# Substitutions in a minibinder against a c-type cytochrome

The target is a c-type cytochrome from Hyphomicrobiales.

Target sequence: MLAISTTAHAAGNAKNGRQKALQCQTCHGLDGLSKLPEAPHIAGQPEPYLIKSMTDFKNGTRQNDMMTFVAKELSDQDIADLAAYYASIELSVTVPKR

Starting binder sequence: SELEKLANMTEKEFEKYLKKFDKKLSKLFKKAMKNPSKKRFKRFFRYLQRLAKNPKNPKELRDIFLAFLKRYMKKAKKNGHYFLLF

All structures and effects on binding described here come from computational prediction, not measurement.

## 1. L3I/K59L

What happens when the binder takes L3I in helix 1 and K59L in helix 5?

Result: The variant is expected to be a weaker binder than the starting design, which remains the reference, the best design so far. Originally Leu3 rests against the target's Gln23 and Lys59 grazes its Glu73. The variant cannot be placed reliably, so neither substitution can be singled out.

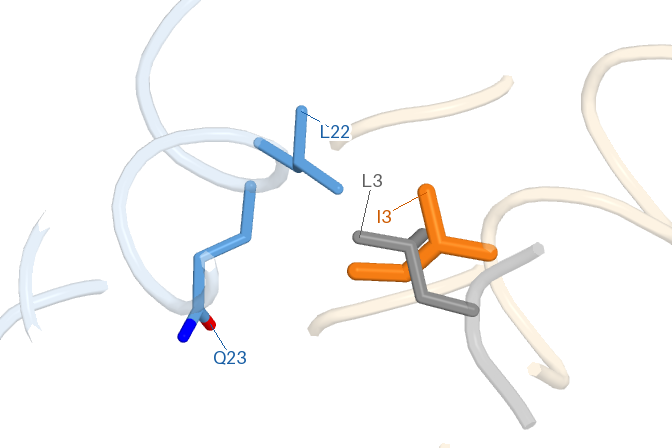
L3I beside target Leu22 and Gln23, with the old side chain gray, the new one orange and target residues blue. Throughout, dashed lines are the polar contacts of just the one model drawn; only those that persist from model to model count as bonds in the text.

## 2. L48F

How does an aromatic ring fare in place of Leu48, in the binder's helix 4?

Result: A weaker binder is expected. Leu48 lies against the target's Phe69, whereas with Phe48 the binder's placement becomes uncertain. The larger, stiffer side chain may not fit there.

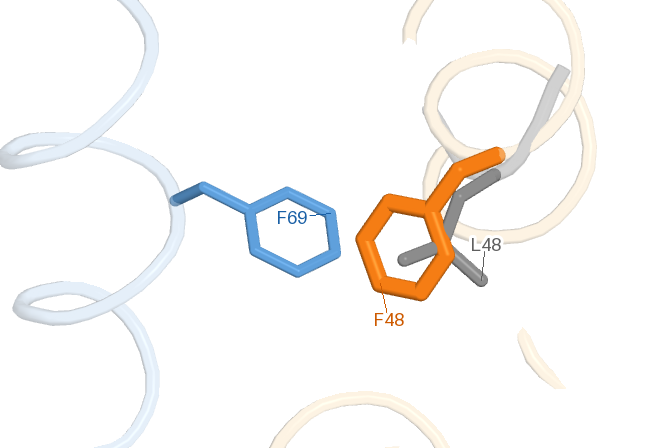
L48F near target Phe69, with the variant overlaid on the reference's pose.

## 3. L3E

What does a negative charge do at binder position 3?

Result: Predicted binding is about the same, so Leu3 stays. Glu3 only skims the target's Gln23, where leucine packed, and the binder's Glu4 loses contact with target Leu22. These contacts seem to contribute little.

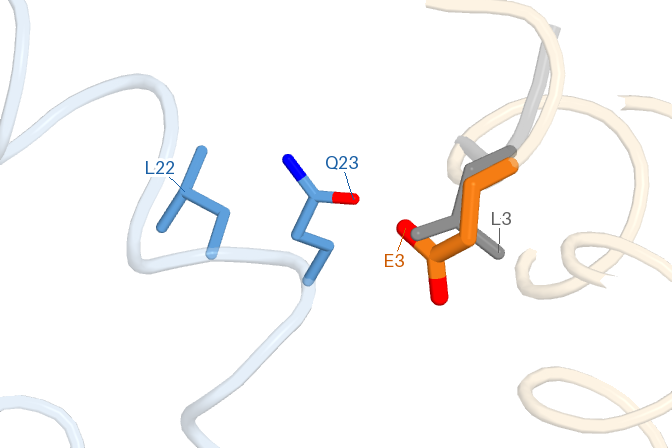
L3E with target Leu22 and Gln23.

## 4. F86H

What if the binder's terminal loop ends in histidine instead of phenylalanine?

Result: This is expected to be a stronger binder and becomes the reference. Phe86 leaned on the target's Met66, while His86 has no lasting partner. The contacts do not explain the gain, though a polar residue may suit the chain's end.

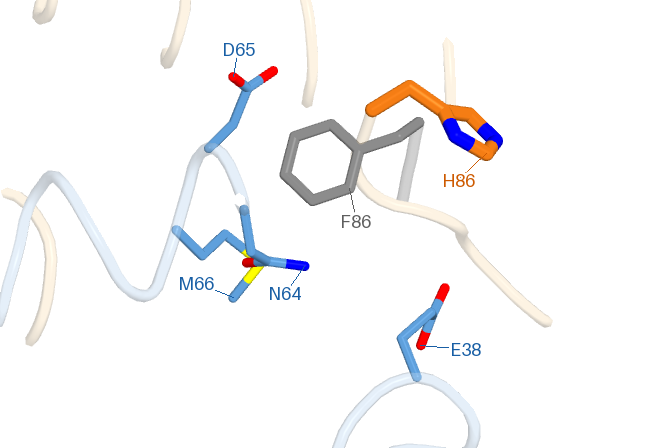
F86H with target Glu38, Asn64, Asp65 and Met66.

## 5. K59R

How does arginine compare with Lys59 in the binder's helix 5?

Result: No real change in binding is expected, and Lys59 stays. Arginine keeps the positive charge and the faint contact with target Glu73, and just reaches target Asp78. The binder's Leu85 gains a backbone hydrogen bond to target Glu38, without evident benefit.

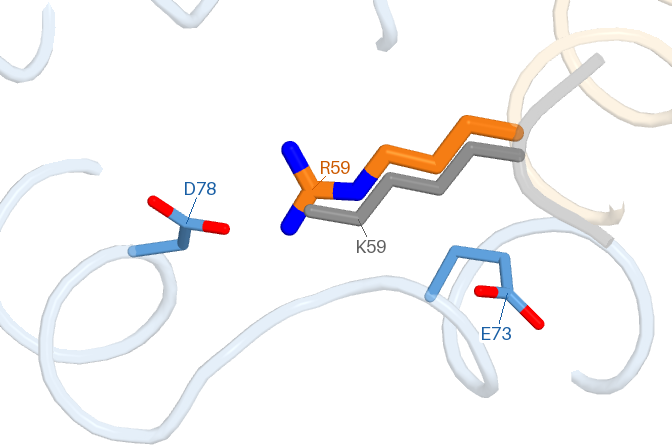
K59R with target Glu73 and Asp78.

## 6. R62V

What follows when valine replaces Arg62 in the binder's helix 5?

Result: A stronger binder is expected, and R62V is carried forward. Arg62 hydrogen-bonded to the target's Gln23 and lay against its Val70 and Glu73. Val62 gives up the bond, keeps the packing and adds target Phe69, suggesting that a compact nonpolar group suits this patch. The binder's His86 also gains a hydrogen bond to target Glu38.

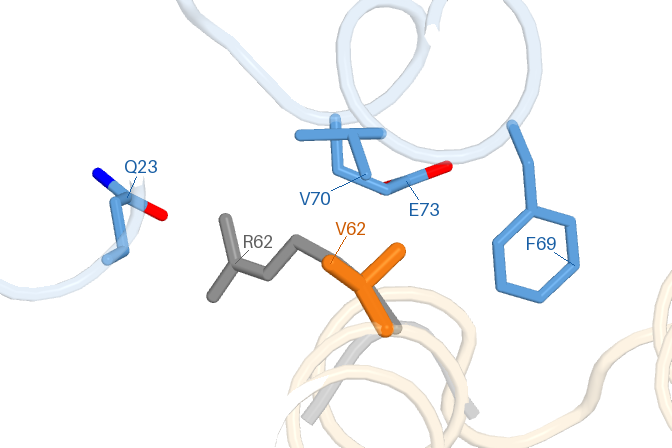
R62V with target Gln23, Phe69, Val70 and Glu73.

## 7. L61A

What comes of trimming the binder's Leu61, in helix 5, to alanine?

Result: The variant is expected to bind about as well as the reference and is not adopted. Either side chain only brushes the target's Phe69, so leucine's extra carbons apparently add little.

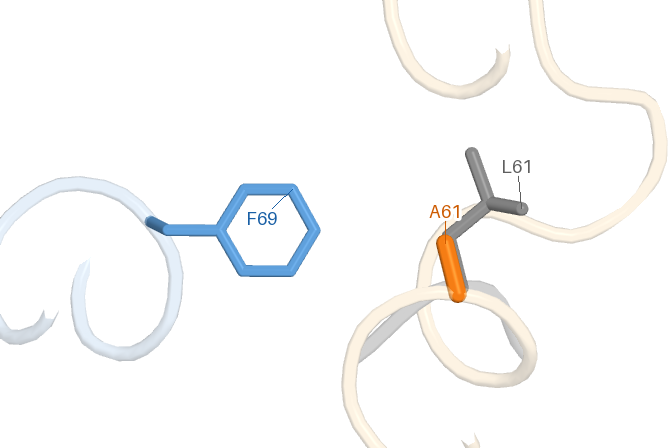
L61A with target Phe69.

## 8. L48I/P58S/Y72F

How does the binder fare with L48I in helix 4 plus P58S and Y72F in helix 5?

Result: It is expected to be a weaker binder, so the set is dropped. Ile48 still meets target Phe69, Ser58 hydrogen-bonds to target Glu73 where proline packed, and position 72 still has no steady partner.

Elsewhere, the binder's Leu84 and Leu85 pick up target Pro37 and Leu36, respectively. However, its Phe65 loses target Val70, and its Leu85 and His86 let go of target Glu38. No single substitution can be blamed for this rearrangement.

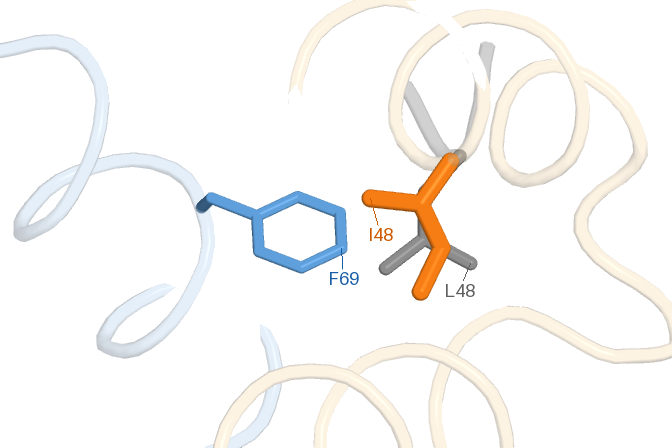
L48I with target Phe69.

## 9. A52R/F65Q

What do two polar substitutions do, A52R in the binder's helix 4 and F65Q in helix 5?

Result: A far weaker binder is expected. In the reference, Ala52 touches the target's Phe69, and Phe65 spans its Met66, Phe69 and Val70. The variant has no dependable bound arrangement. Polar groups probably suit this hydrophobic surface poorly, though the two effects cannot be separated.

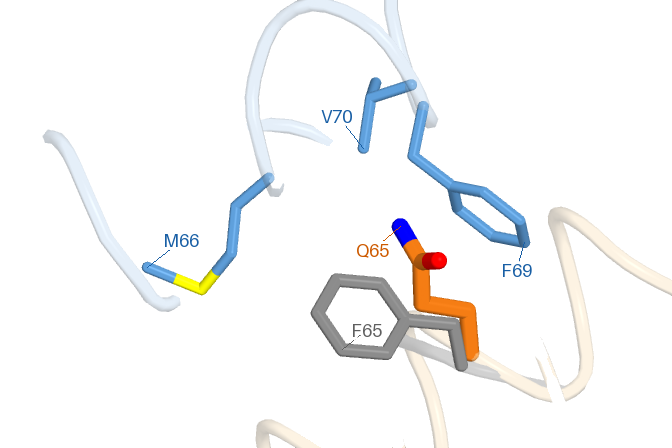
F65Q with target Met66, Phe69 and Val70, the variant overlaid on the reference's pose.

## 10. K70H

What if histidine replaces the binder's Lys70 in helix 5?

Result: Expected binding is essentially unchanged, and Lys70 stays. Both residues make only glancing contact with target Thr26. The binder's Leu85 loses target Met66 and its His86 loses the bond to target Glu38, at no apparent cost.

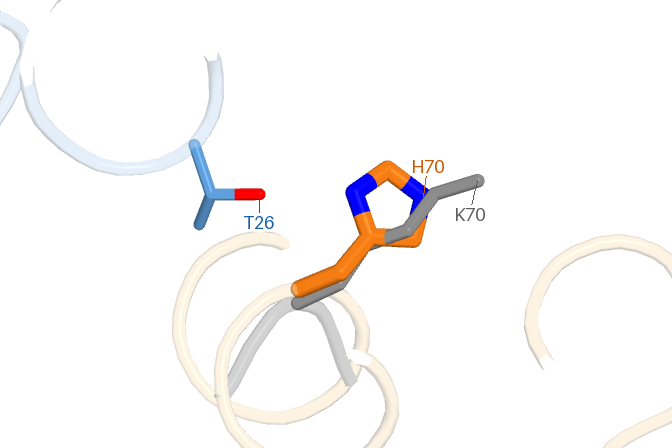
K70H with target Thr26.

## 11. A52I

How does a larger hydrophobic residue fare at binder position 52?

Result: The variant is expected to be a weaker binder, so Ala52 stays. Isoleucine meets target Phe69 as alanine did and finds no new partner. Its branched bulk may crowd a spot that a methyl group already fills.

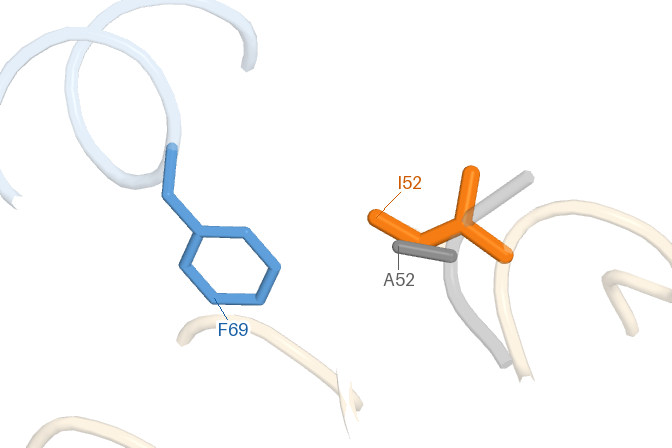
A52I with target Phe69.

## 12. A7Y/M73V/H86Q

What happens with A7Y in the binder's helix 1, M73V in helix 5 and H86Q at its tail?

Result: Together they are expected to make a stronger binder, the new reference. Where Ala7 had no regular contact, Tyr7 reaches far enough to hydrogen-bond to the backbone of target Leu22, which the binder's Leu3 now also touches. Val73 keeps methionine's contact with target Leu36 but loses target Lys35, and Gln86 lacks histidine's bond to target Glu38. Better anchoring of helix 1 is plausible, but no substitution is tested alone.

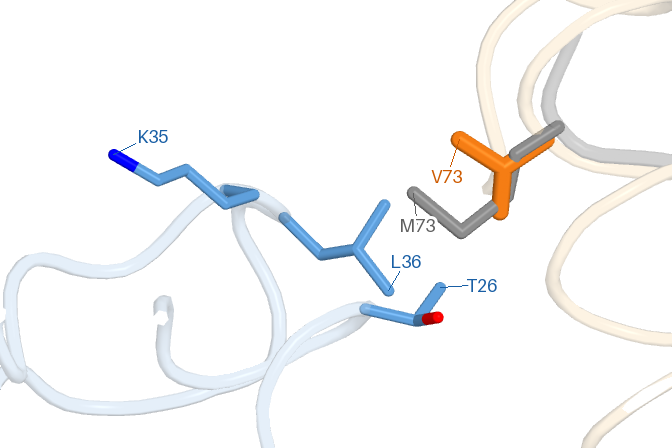
M73V with target Thr26, Lys35 and Leu36.

## 13. F65L

How does leucine compare with the binder's Phe65?

Result: A weaker binder is expected. Phenylalanine covers the target's Met66, Phe69 and Val70, while leucine retains only Phe69. The binder's Leu69 also parts from target Thr26. The smaller side chain seems unable to span the patch.

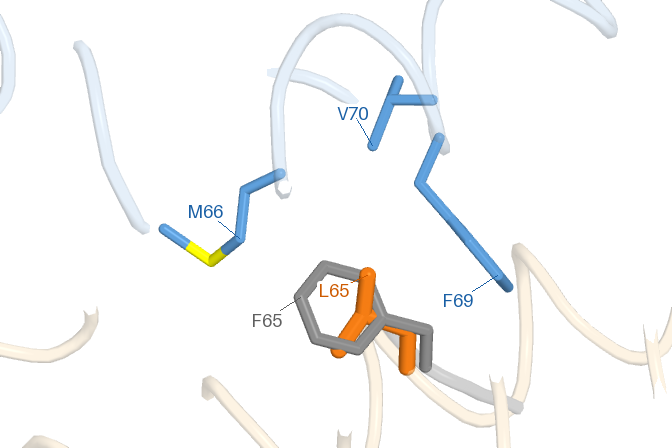
F65L with target Met66, Phe69 and Val70.

## 14. F65Y

And how does tyrosine compare at the same position?

Result: This is expected to be a far weaker binder, and Phe65 stays. Tyr65 still contacts the target's Met66, Phe69 and Val70, but the binder's Phe45 loses target Met66 and its Leu69 loses target Thr26. The added hydroxyl may be costly to bury among nonpolar groups and may disturb nearby packing.

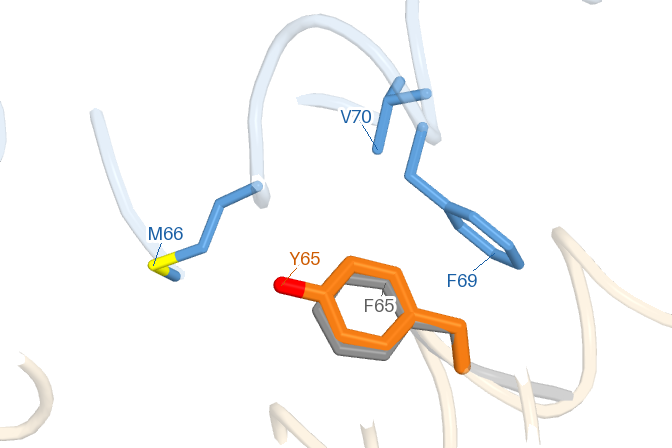
F65Y with target Met66, Phe69 and Val70.

## 15. V62L

What does lengthening the binder's Val62 to leucine do?

Result: The expectation is a weaker binder, so Val62 remains. Leucine meets the same target residues, Phe69, Val70 and Glu73, but the binder's Pro58 loses its contact with Glu73. The extra length may hold this part of helix 5 away from the target.

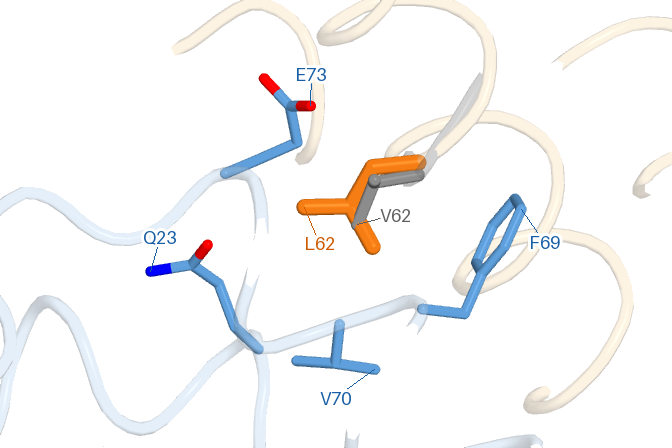
V62L with target Gln23, Phe69, Val70 and Glu73.

## 16. L48I/L61A

What happens when the binder combines L48I in helix 4 with L61A in helix 5?

Result: The pair is expected to give a stronger binder and joins the reference. Ile48 packs against target Phe69 and Ala61 grazes it, just as the leucines did, so the contacts leave the gain unexplained. On an earlier reference, L61A was neutral and L48I belonged to an unfavorable set, which suggests that their value depends on context.

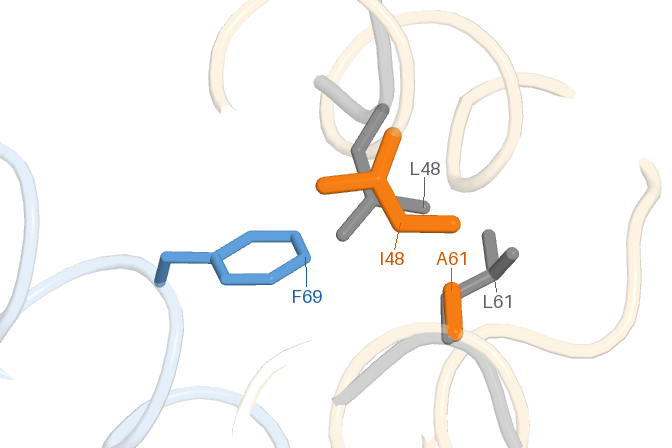
L48I/L61A with target Phe69.

## 17. F45Q

What if glutamine replaces Phe45 in the binder's helix 4?

Result: The variant is expected to be a far weaker binder, and Phe45 stays. The ring lay across the target's Asp65, Met66 and Phe69, whereas Gln45 hardly reaches Asp65 and Met66. The binder's Lys42 gains a salt bridge with target Asp65, and its Gln49 a hydrogen bond to that residue's backbone. These polar links apparently cannot replace the lost hydrophobic packing.

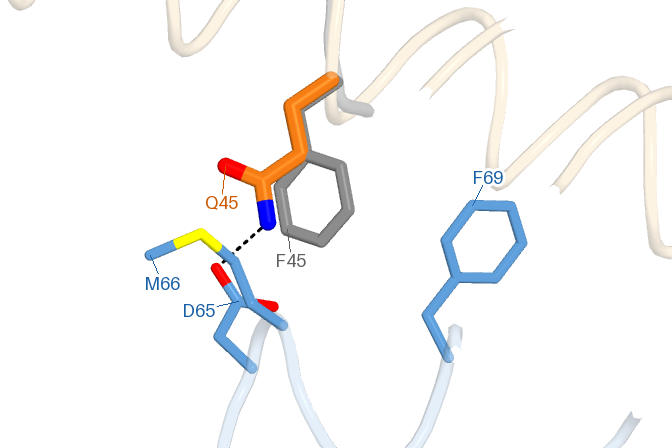
F45Q with target Asp65, Met66 and Phe69.

## The final design

The best design overall is variant 16, which carries A7Y/L48I/L61A/R62V/M73V/F86Q relative to the start. It is expected to be a far stronger binder than the starting design, and its interface is predicted with confidence.

Final sequence: SELEKLYNMTEKEFEKYLKKFDKKLSKLFKKAMKNPSKKRFKRFFRYIQRLAKNPKNPKEAVDIFLAFLKRYVKKAKKNGHYFLLQ

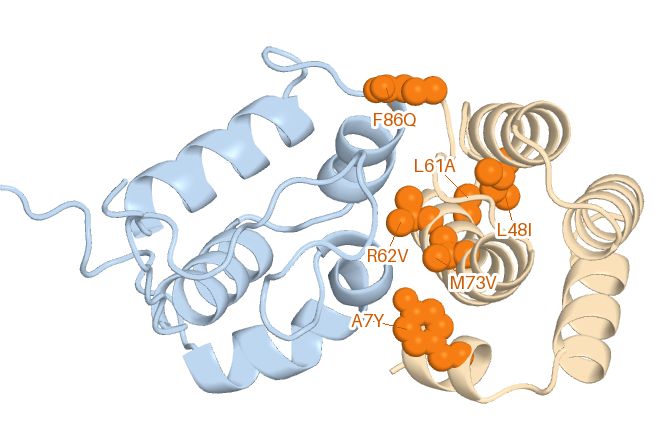
The whole final complex, with the target pale blue, the binder pale orange and side chains that differ from the start as orange spheres.

## What does this target want from a binder?

The predictions favor closely fitted hydrophobic cover for the target's Met66, Phe69 and Val70. Phenylalanines at binder positions 45 and 65 appear to carry this core, flanked by a small alanine at 52 and a compact valine at 62. Isoleucine at 48 is favored together with alanine at 61.

Around the core, the favored design has Tyr7 hydrogen-bonded to the backbone of target Leu22, Leu69 and Val73 against target Thr26, and the backbone of binder residues 84 to 86 hydrogen-bonded to target Glu38. Their separate contributions are uncertain. A polar residue appears preferable to phenylalanine at binder position 86, while the single substitutions tried at 3, 59 and 70 matter little.

The predictions disfavor glutamine at binder position 45, leucine or tyrosine at 65, and bulkier side chains at 48, 52 or 62. At this core, they reward nonpolar groups of fitting size over added hydrogen bonds or salt bridges.